# A nanobody against prefoldin subunit 1

The target was probable prefoldin subunit 1 from Schizosaccharomyces, or possibly one domain of it. The site lay along helical stretches near the two ends of the chain, a surface mixing aliphatic and polar side chains.

Target sequence: MQNLASQIQEKAVDSQQQLRTIMVQIAAKERALKISELAKKELEDVGEDKAVYTSLGKMFMKSDLASVRTHLDAEMASLREDIEALQKKQTYHETTASNAEQHLQKIKESIS

Starting nanobody: EVQLVESGGGLVQAGGSLRLSCVASGITDSDDILAWYRQPPGNERDWVATIFGDYAEYADSVKGRFTVSRDNAKNTLYLQMNSLEPEDTATYYCWDFDRNIWGQGTLVTVSS

Predicted structure:
Amino acid sequence: MQNLASQIQEKAVDSQQQLRTIMVQIAAKERALKISELAKKELEDVGEDKAVYTSLGKMFMKSDLASVRTHLDAEMASLREDIEALQKKQTYHETTASNAEQHLQKIKESIS
Amino acid sequence: EVQLVESGGGLVQAGGSLRLSCVASGITDSDDILAWYRQPPGNERDWVATIFGDYAEYADSVKGRFTVSRDNAKNTLYLQMNSLEPEDTATYYCWDFDRNIWGQGTLVTVSS
């Protein structure tokens, strides 16, 4: 039989690996959210004053601005939901890793 | 979502026996790592026993006297305590490692 300590340590290692992956995913979604927020802020300035961006960057027609704003709002909402779900998973794995370390210590103290 | 409720504690004379139960309400897995801890009056919570699948491990202070088991059909974790000693006096807690949840505890008092 494999001992209990090795099983608990395996759970801890798995949780720490999940944490690394989750942190990368959150960072990527936070960057995408920031980009969308900045784009929305620029469109708010244009939408009332009817500016046309030149070929140096993006060109928007006035009828397209409402559609773009709606798309940005939907994308931002989706990103916020994703980040929140990932943060819950992050908390779960942080707790599991901490519990495993504490439990392993208690076991080692109690059987040696 | 998942809640743990301990029962079976009480006053018992030294040399006696008690059987503690911990009933899990909600969705659980047979693969869960489940443990008993105890907190003697005025002291820290100490590890007693852990069960994972067919594997069980015990603190040296209780080995040979206590037996942990579970009934997956009833979602119930048991602790059979034999040859009780006054130093076994404590509040006994059930712990679900995977979810990091604790029961409210059940008091065991062993008198001489």
């Amino acid at each position: 039989m494999q001992n209990l300590a090795s099983q608990i340590q395996e759970k801890a290692v798995d949780s720490q690996q999940q944490l690394r992956t989750i942190m990368v995913q959150i960072a990527a979604k936070e960057r995408a959210l920031k980009i969308s927020e900045l784009a929305k802020k620029e469109l708010e300035d244009v939408g009332e004053d009817k500016a046309v961006y030149t070929s140096l960057g993006k060109m928007f027609m006035k009828s397209d601005l409402a559609s773009v704003r709606t798309h940005l709002d939907a994308e931002m909402a989706s990103l916020r939901e994703d980040i929140e779900a990932l943060q819950k998973k992050q908390t779960y794995h942080e707790t599991t890793a901490s519990n495993a370390e504490q439990h392993l210590q208690k076991i080692k103290e109690s059987i040696s | 979502e998942v809640q743990l409720v301990e029962s079976g504690g009480g006053l018992v004379q030294a040399g006696g026996s008690l059987r503690l139960s911990c009933v899990a309400s909600g969705i659980t897995d047979s693969d869960d790592i489940l443990a008993w801890y105890r907190q003697p009056p005025g002291n820290e919570r100490d590890w007693v026993a852990t069960i994972f699948g067919d594997y069980a491990e015990y603190a040296d202070s209780v080995k040979g006297r206590f037996t942990v088991s579970r009934d997956n059909a009833k979602n119930t974790l048991y602790l059979q305590m034999n040859s009780l000693e006054p130093e076994d006096t404590a509040t006994y807690y059930c712990w679900d490692f995977d979810r990091n949840i604790w029961g409210q505890g059940t008091l065991v008092t062993v008198s001489s």

Residues are numbered sequentially along each chain, not by an antibody scheme. Every structure and every gain or loss in binding came from computation, and none was checked by experiment. Each variant was built on the best design so far, the template, and compared with it. The starting nanobody could not be placed reliably on the target, so at first there were no contacts to reason from.

## CDR2 and position 98 of CDR3

The first variant had glutamine in place of Ala59, a CDR2 residue with no assignable partner. Versus the template, it was probably an equally good binder. Gln59 was modelled against the target's Ser110, but that contact brought no evident benefit, and the mutation was not kept.

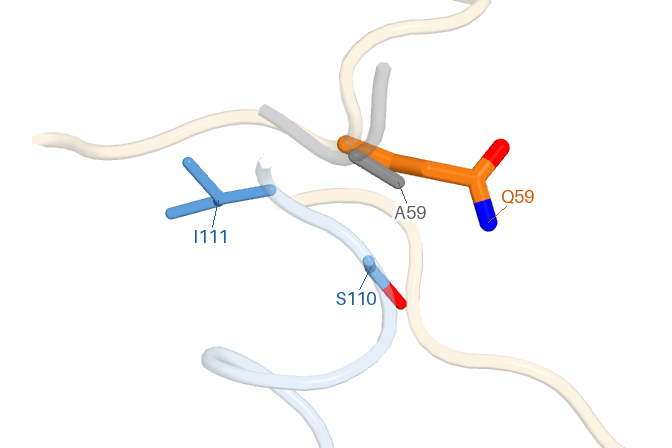
Glutamine in place of Ala59 near target Ser110 and Ile111, with the old side chain gray, the new one orange and target residues blue, as in the other close-ups. The close-ups each come from a single predicted structure, whose polar contacts are dashed; the text goes by what most predictions agree on, which may be fewer bonds.

Next came leucine in place of Phe52, also in CDR2 and also without known contacts. The predicted effect on binding was neutral. Exchanging the ring for a smaller aliphatic group left the nanobody's position unresolved, and Phe52 stayed.

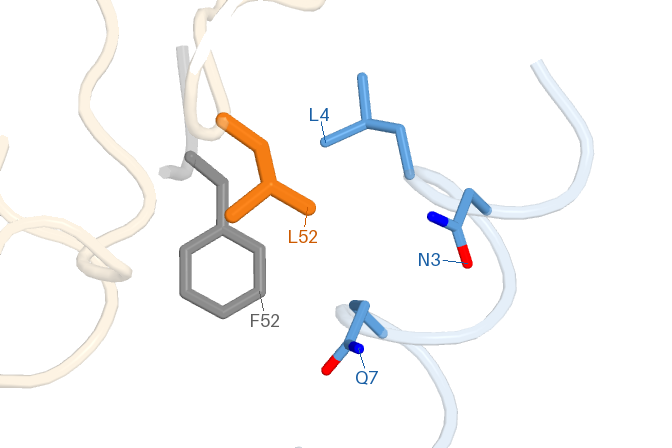
Leucine in place of Phe52, with target Asn3, Leu4 and Gln7.

In CDR3, phenylalanine was tried in place of Asp98, whose surroundings were equally uncertain. The change was computed to be neutral for binding. Trading a charge for an aromatic ring gave no dependable model of the complex, and the template stood.

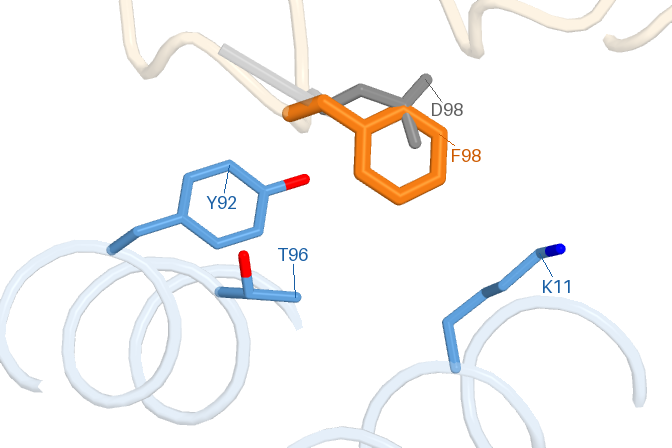
Phenylalanine in place of Asp98, with target Lys11, Tyr92 and Thr96.

Glutamate in place of Asp54 lengthened a CDR2 side chain of unknown contacts while keeping its charge. This made for an essentially unchanged binder in the prediction. The docking remained ambiguous, and the mutation was set aside.

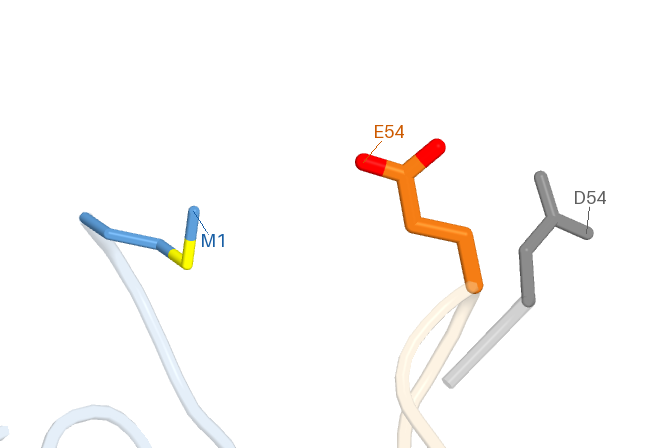
Glutamate in place of Asp54, with target Met1.

Another CDR2 variant carried glutamine in place of Tyr58, which likewise had no established partner. Compared with the template, it was probably the stronger binder, and it became the new template. The nanobody now had a defined position, yet Gln58 only grazed the target's Ile111, so its own contacts did not explain the gain.

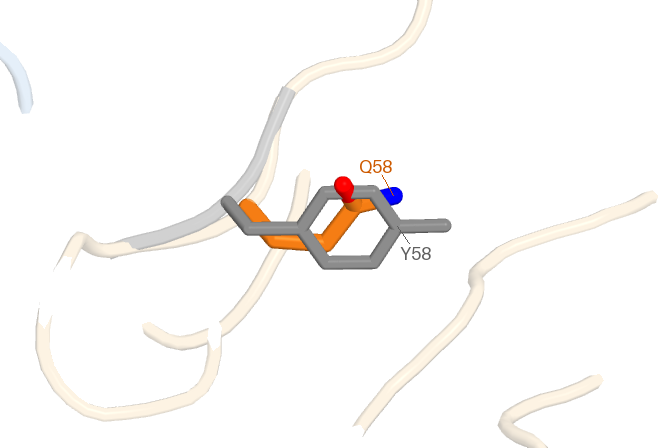
Glutamine in place of Tyr58, with no target residue close enough to be drawn.

## The CDR3 face and position 55 of CDR2

Two CDR3 mutations then came together, valine in place of Phe97 and glutamine in place of Asp98. Phe97 had lain against the target's Ile8, Thr96, Asn99, Ala100 and His103, with a backbone hydrogen bond to Asn99, while Asp98 had formed a salt bridge with target Lys11. The predicted effect was strongly favorable, and both were carried forward.

Val97 kept the backbone bond and the packing against Asn99 and His103, and Gln98 rested on target Tyr92 and Thr96. The nanobody's Phe52 gained contact with target Ile8, and its Arg99 with Tyr92. Its Arg45 lost a backbone hydrogen bond to target Lys106, and its Asn100 left target Thr95. Perhaps removing the bulky ring let the loops settle better against the helices, but neither mutation could be credited alone. Notably, the pair came out ahead despite giving up a salt bridge.

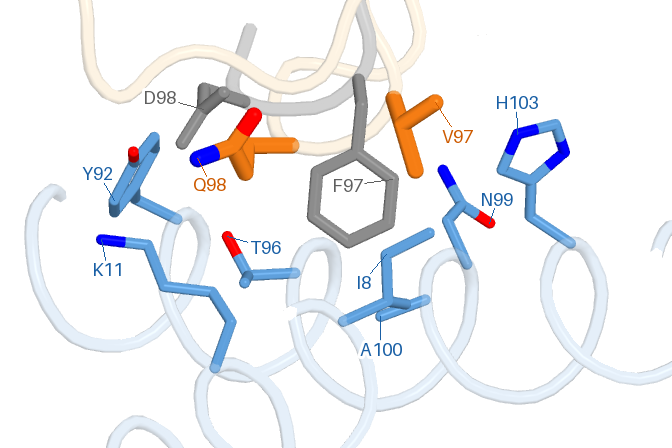
Valine in place of Phe97 and glutamine in place of Asp98, with target Ile8, Lys11, Tyr92, Thr96, Asn99, Ala100 and His103.

Phenylalanine was then put in place of Gln98, the residue resting on target Tyr92 and Thr96. The change was predicted to hurt binding and was dropped. Phe98 packed against Lys11 and Thr96 and made a backbone hydrogen bond to the latter, but no longer touched Tyr92. The nanobody's Arg99 also left Tyr92, and its Ile33 left Lys11. The ring may have disturbed its neighbors, a cost that would not have shown when it was tried in the poorly docked starting design.

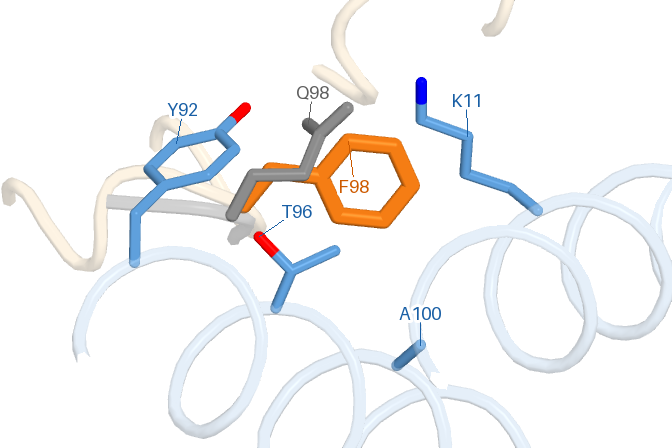
Phenylalanine in place of Gln98, with target Lys11, Tyr92, Thr96 and Ala100.

In CDR2, arginine went in place of Tyr55, which had covered the target's Gln2, Asn3, Leu4 and Gln7. This made for an unchanged binder, as far as the prediction could tell, and Tyr55 was retained. Arg55 lay against target Met1 and Gln7 and hydrogen-bonded to the backbone of Gln2. At this end of the chain, a long polar side chain could apparently compensate for the lost aromatic packing.

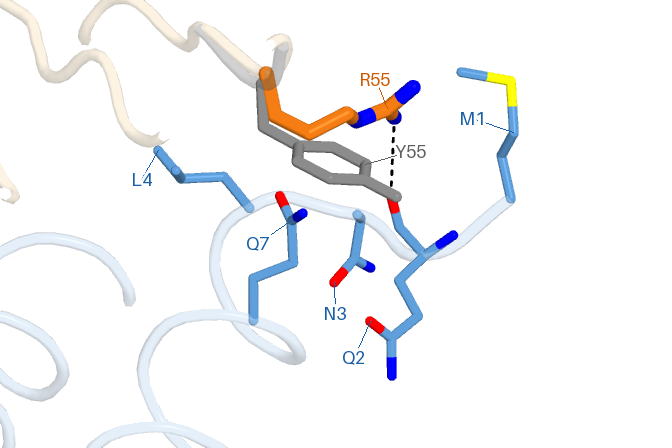
Arginine in place of Tyr55, with target Met1, Gln2, Asn3, Leu4 and Gln7.

Tyrosine in place of Asn100 altered a CDR3 residue that both touched and hydrogen-bonded to the target's Asn99. Against the template, this variant was probably the weaker binder, and it was not adopted. Tyr100 still touched Asn99 but made no hydrogen bond. Elsewhere, the nanobody's Tyr37 reached target Lys106 and its Gln98 gained a backbone hydrogen bond to target Thr95, while its Ile33, Trp95 and Gln98 lost their packing on target Lys11, Asn99 and Tyr92, respectively. The ring seemed to have cost a polar pairing and shifted the surrounding interface.

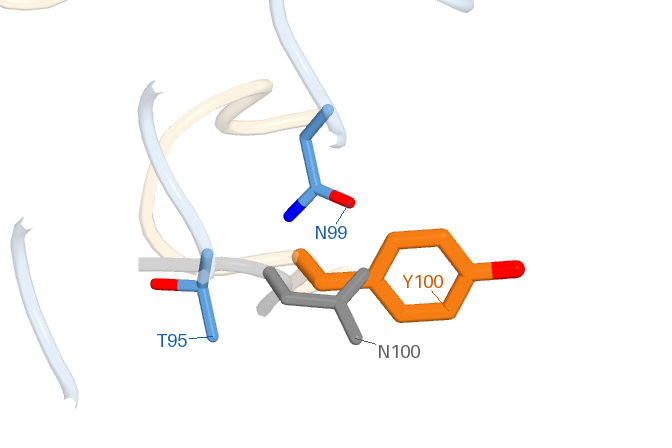
Tyrosine in place of Asn100, with target Thr95 and Asn99.

Histidine in place of Asn100 offered a different ring to the same partner, target Asn99. The computed effect was strongly unfavorable, and the complex could no longer be modelled with confidence. Histidine can both donate and accept hydrogen bonds, so the position plausibly needed the compact shape of the amide as well as its polarity. Why histidine fared worse than the larger tyrosine was unclear. Asn100 stayed.

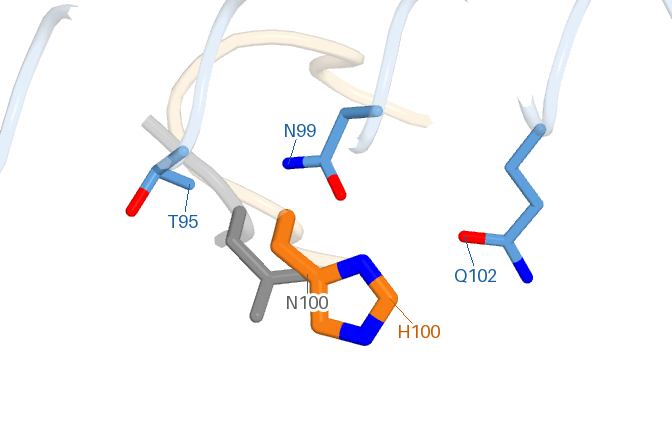
Histidine in place of Asn100, with target Thr95, Asn99 and Gln102.

## CDR1, CDR2 and the surface around target His103

Phenylalanine in place of Thr50 changed a CDR2 residue that touched the target's Leu4 and His103 and hydrogen-bonded to the histidine. The change was predicted to hurt binding severely, leaving no trustworthy binding mode, and was discarded. Phenylalanine has no hydroxyl to offer His103, and it was probably too large for a spot where the target's two helical stretches met.

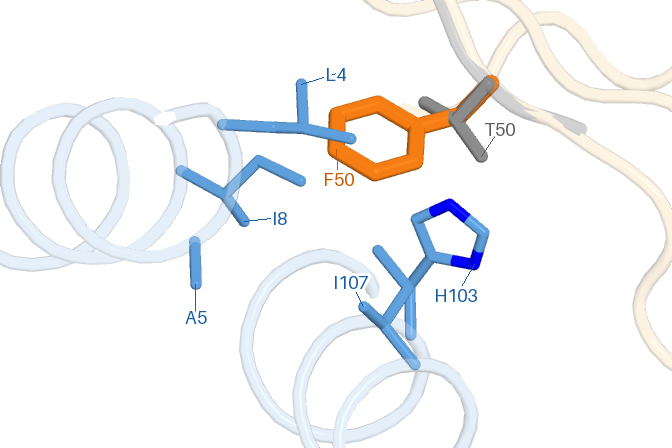
Phenylalanine in place of Thr50, laid onto the template's pose, with target Leu4, Ala5, Ile8, His103 and Ile107.

One variant combined serine in place of Ile33, in CDR1, with aspartate in place of Trp95, in CDR3. Ile33 had packed against target Ile8 and Lys11, and Trp95 against target Asn99 and His103. Together they made for a far worse predicted binder, with no settled position on the target, and neither was kept. Both replaced hydrophobic bulk with a small polar group, which likely stripped packing from both helices, though their shares of the loss could not be separated.

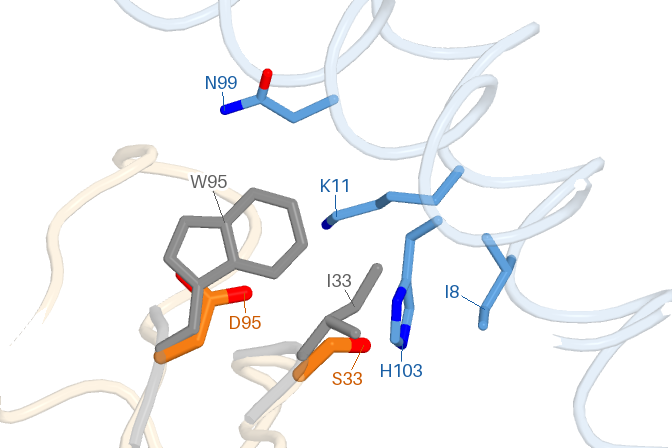
Serine in place of Ile33 and aspartate in place of Trp95, laid onto the template's pose, with target Ile8, Lys11, Asn99 and His103.

Valine was next tried in place of Gln58, the CDR2 residue that just brushed target Ile111. Relative to the template, the variant was probably an equally good binder, and Gln58 remained. Val58 made no persistent contact with the target. This suggested that the earlier gain here owed more to removing tyrosine than to anything particular about glutamine.

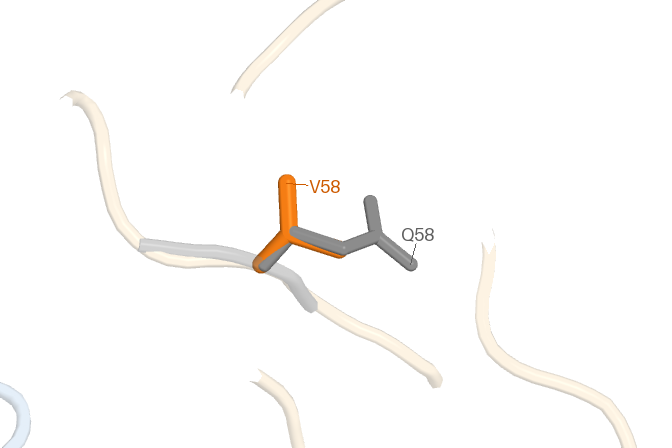
Valine in place of Gln58, with no target residue near enough to be shown.

Valine in place of Ile33 took a single methyl group from the side chain lying on target Ile8 and Lys11. The predicted effect was strongly unfavorable, and the docking again became uncertain, so Ile33 was retained. Since valine is still hydrophobic and branched, the full reach of isoleucine appeared to matter. Shortening this residue could thus have been enough to account for the loss in the serine and aspartate variant, which left the importance of Trp95 open.

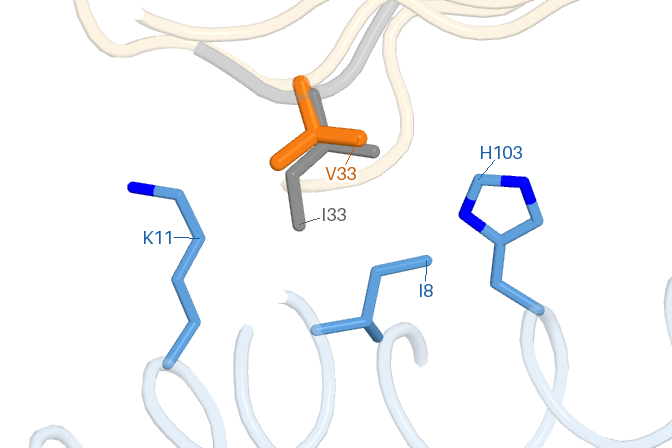
Valine in place of Ile33, with target Ile8, Lys11 and His103.

Phenylalanine in place of Tyr55 removed the hydroxyl from the ring covering target Gln2, Asn3, Leu4 and Gln7. The change was computed to be neutral for binding, and the template stood. Phe55 touched the same residues, so the hydroxyl seemed dispensable, in keeping with the tolerance this position had shown for arginine.

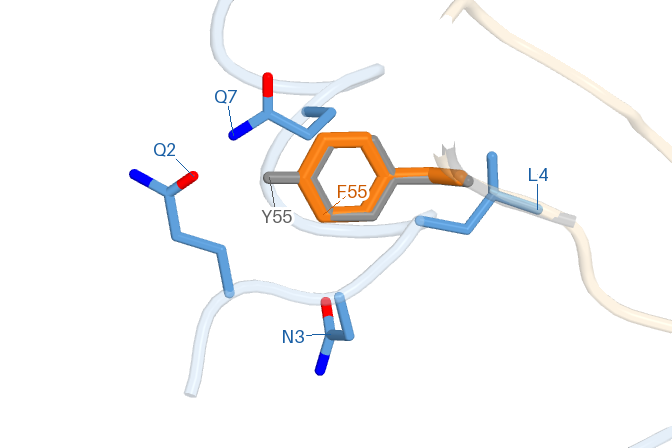
Phenylalanine in place of Tyr55, with target Gln2, Asn3, Leu4 and Gln7.

## Position 97 of CDR3 and position 55 of CDR2

Leucine in place of Val97 extended the CDR3 residue that touched target Asn99 and His103 and made a backbone hydrogen bond to Asn99. It made for a better predicted binder and became the template. Leu97 preserved those interactions and also reached target Ala100. The nanobody's Trp47 gained contact with target Lys106, and its Glu57 with Ile111, while its Thr50 and Asn100 lost packing against target His103 and Asn99, respectively, but kept their hydrogen bonds. Leucine probably filled the space beside Ala100 without the rigid bulk of the original phenylalanine, which had also reached it.

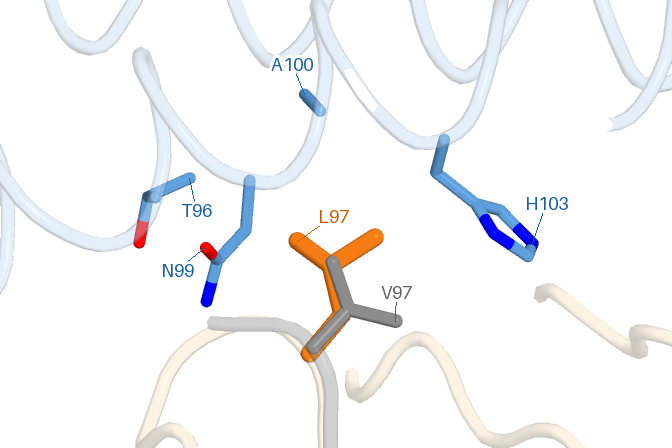
Leucine in place of Val97, with target Thr96, Asn99, Ala100 and His103.

Arginine in place of Tyr55 was then paired with isoleucine in place of Leu97. Tyr55 had covered target Gln2, Asn3, Leu4 and Gln7, and Leu97 had touched target Asn99, Ala100 and His103. Versus the template, this was probably the weaker binder, and it was not kept. Arg55 hydrogen-bonded to the Gln2 backbone and lay against Leu4 and Gln7. Ile97 held the backbone bond and the contacts with Asn99 and His103 but, like valine, missed Ala100. The nanobody's Trp47 left target Lys106, which its Tyr37 now touched, and its Thr50 again packed against His103.

Because Arg55 had been neutral on an earlier template, suspicion fell on Ile97, which branches close to the backbone as valine does. No variant isolated it, however.

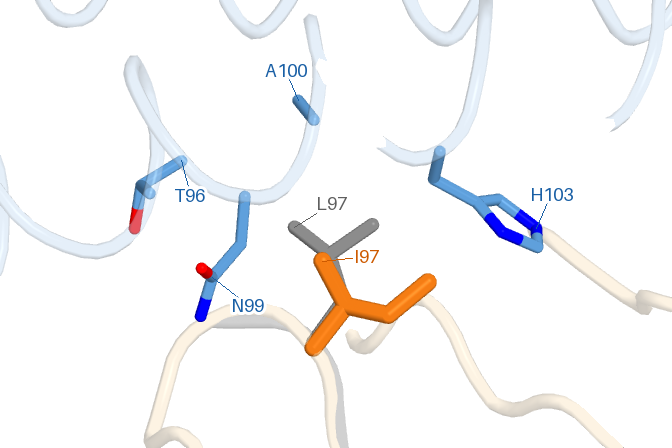
Isoleucine in place of Leu97, with target Thr96, Asn99, Ala100 and His103.

## The interface as a whole

The best design differed from the start by glutamine in place of Tyr58, leucine in place of Phe97 and glutamine in place of Asp98. It was predicted to bind far better than the starting nanobody, with a confidently modelled interface.

Final nanobody: EVQLVESGGGLVQAGGSLRLSCVASGITDSDDILAWYRQPPGNERDWVATIFGDYAEQADSVKGRFTVSRDNAKNTLYLQMNSLEPEDTATYYCWDLQRNIWGQGTLVTVSS

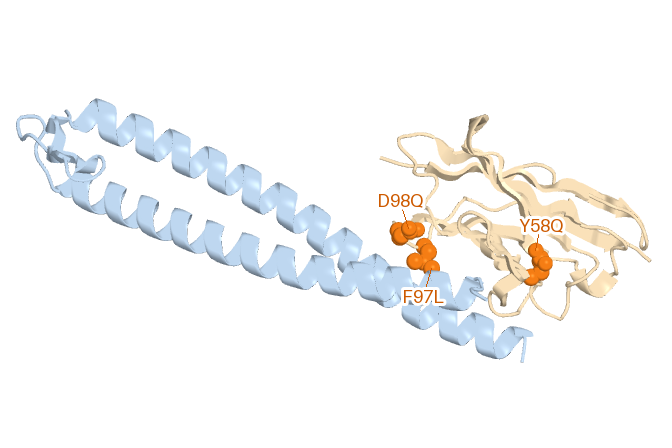
The whole final complex, with the target pale blue, the nanobody pale orange and the side chains that differ from the start as orange spheres.

The predictions favored a binder that spanned both helical stretches with closely fitted side chains. Toward the target's N-terminus, they called for a full-length isoleucine at nanobody position 33 against Ile8 and Lys11, with Phe52 packing alongside and Asp31 forming a salt bridge to Lys11. At position 50 they preferred the small hydroxyl-bearing threonine, touching target Leu4 and hydrogen-bonding to His103.

Along the C-terminal helix, they favored leucine at nanobody position 97 over target Asn99, Ala100 and His103, glutamine at 98 against target Tyr92 and Thr96, and asparagine at 100 to pair with target Asn99. The nanobody's Trp95 added packing against Asn99 and His103. Its framework took part too, with Tyr37 hydrogen-bonding to His103, Trp47 lying along the helix from His103 to Ile111, and Asp60 making a backbone hydrogen bond to Ser110, although these framework residues were never varied.

Position 55 tolerated either aromatic ring or arginine, and position 58 took glutamine or valine equally well. What the predictions argued against was tyrosine at 58, shortening Ile33, and aromatic rings at 50, 98 or 100, with more tentative evidence against phenylalanine or isoleucine at 97.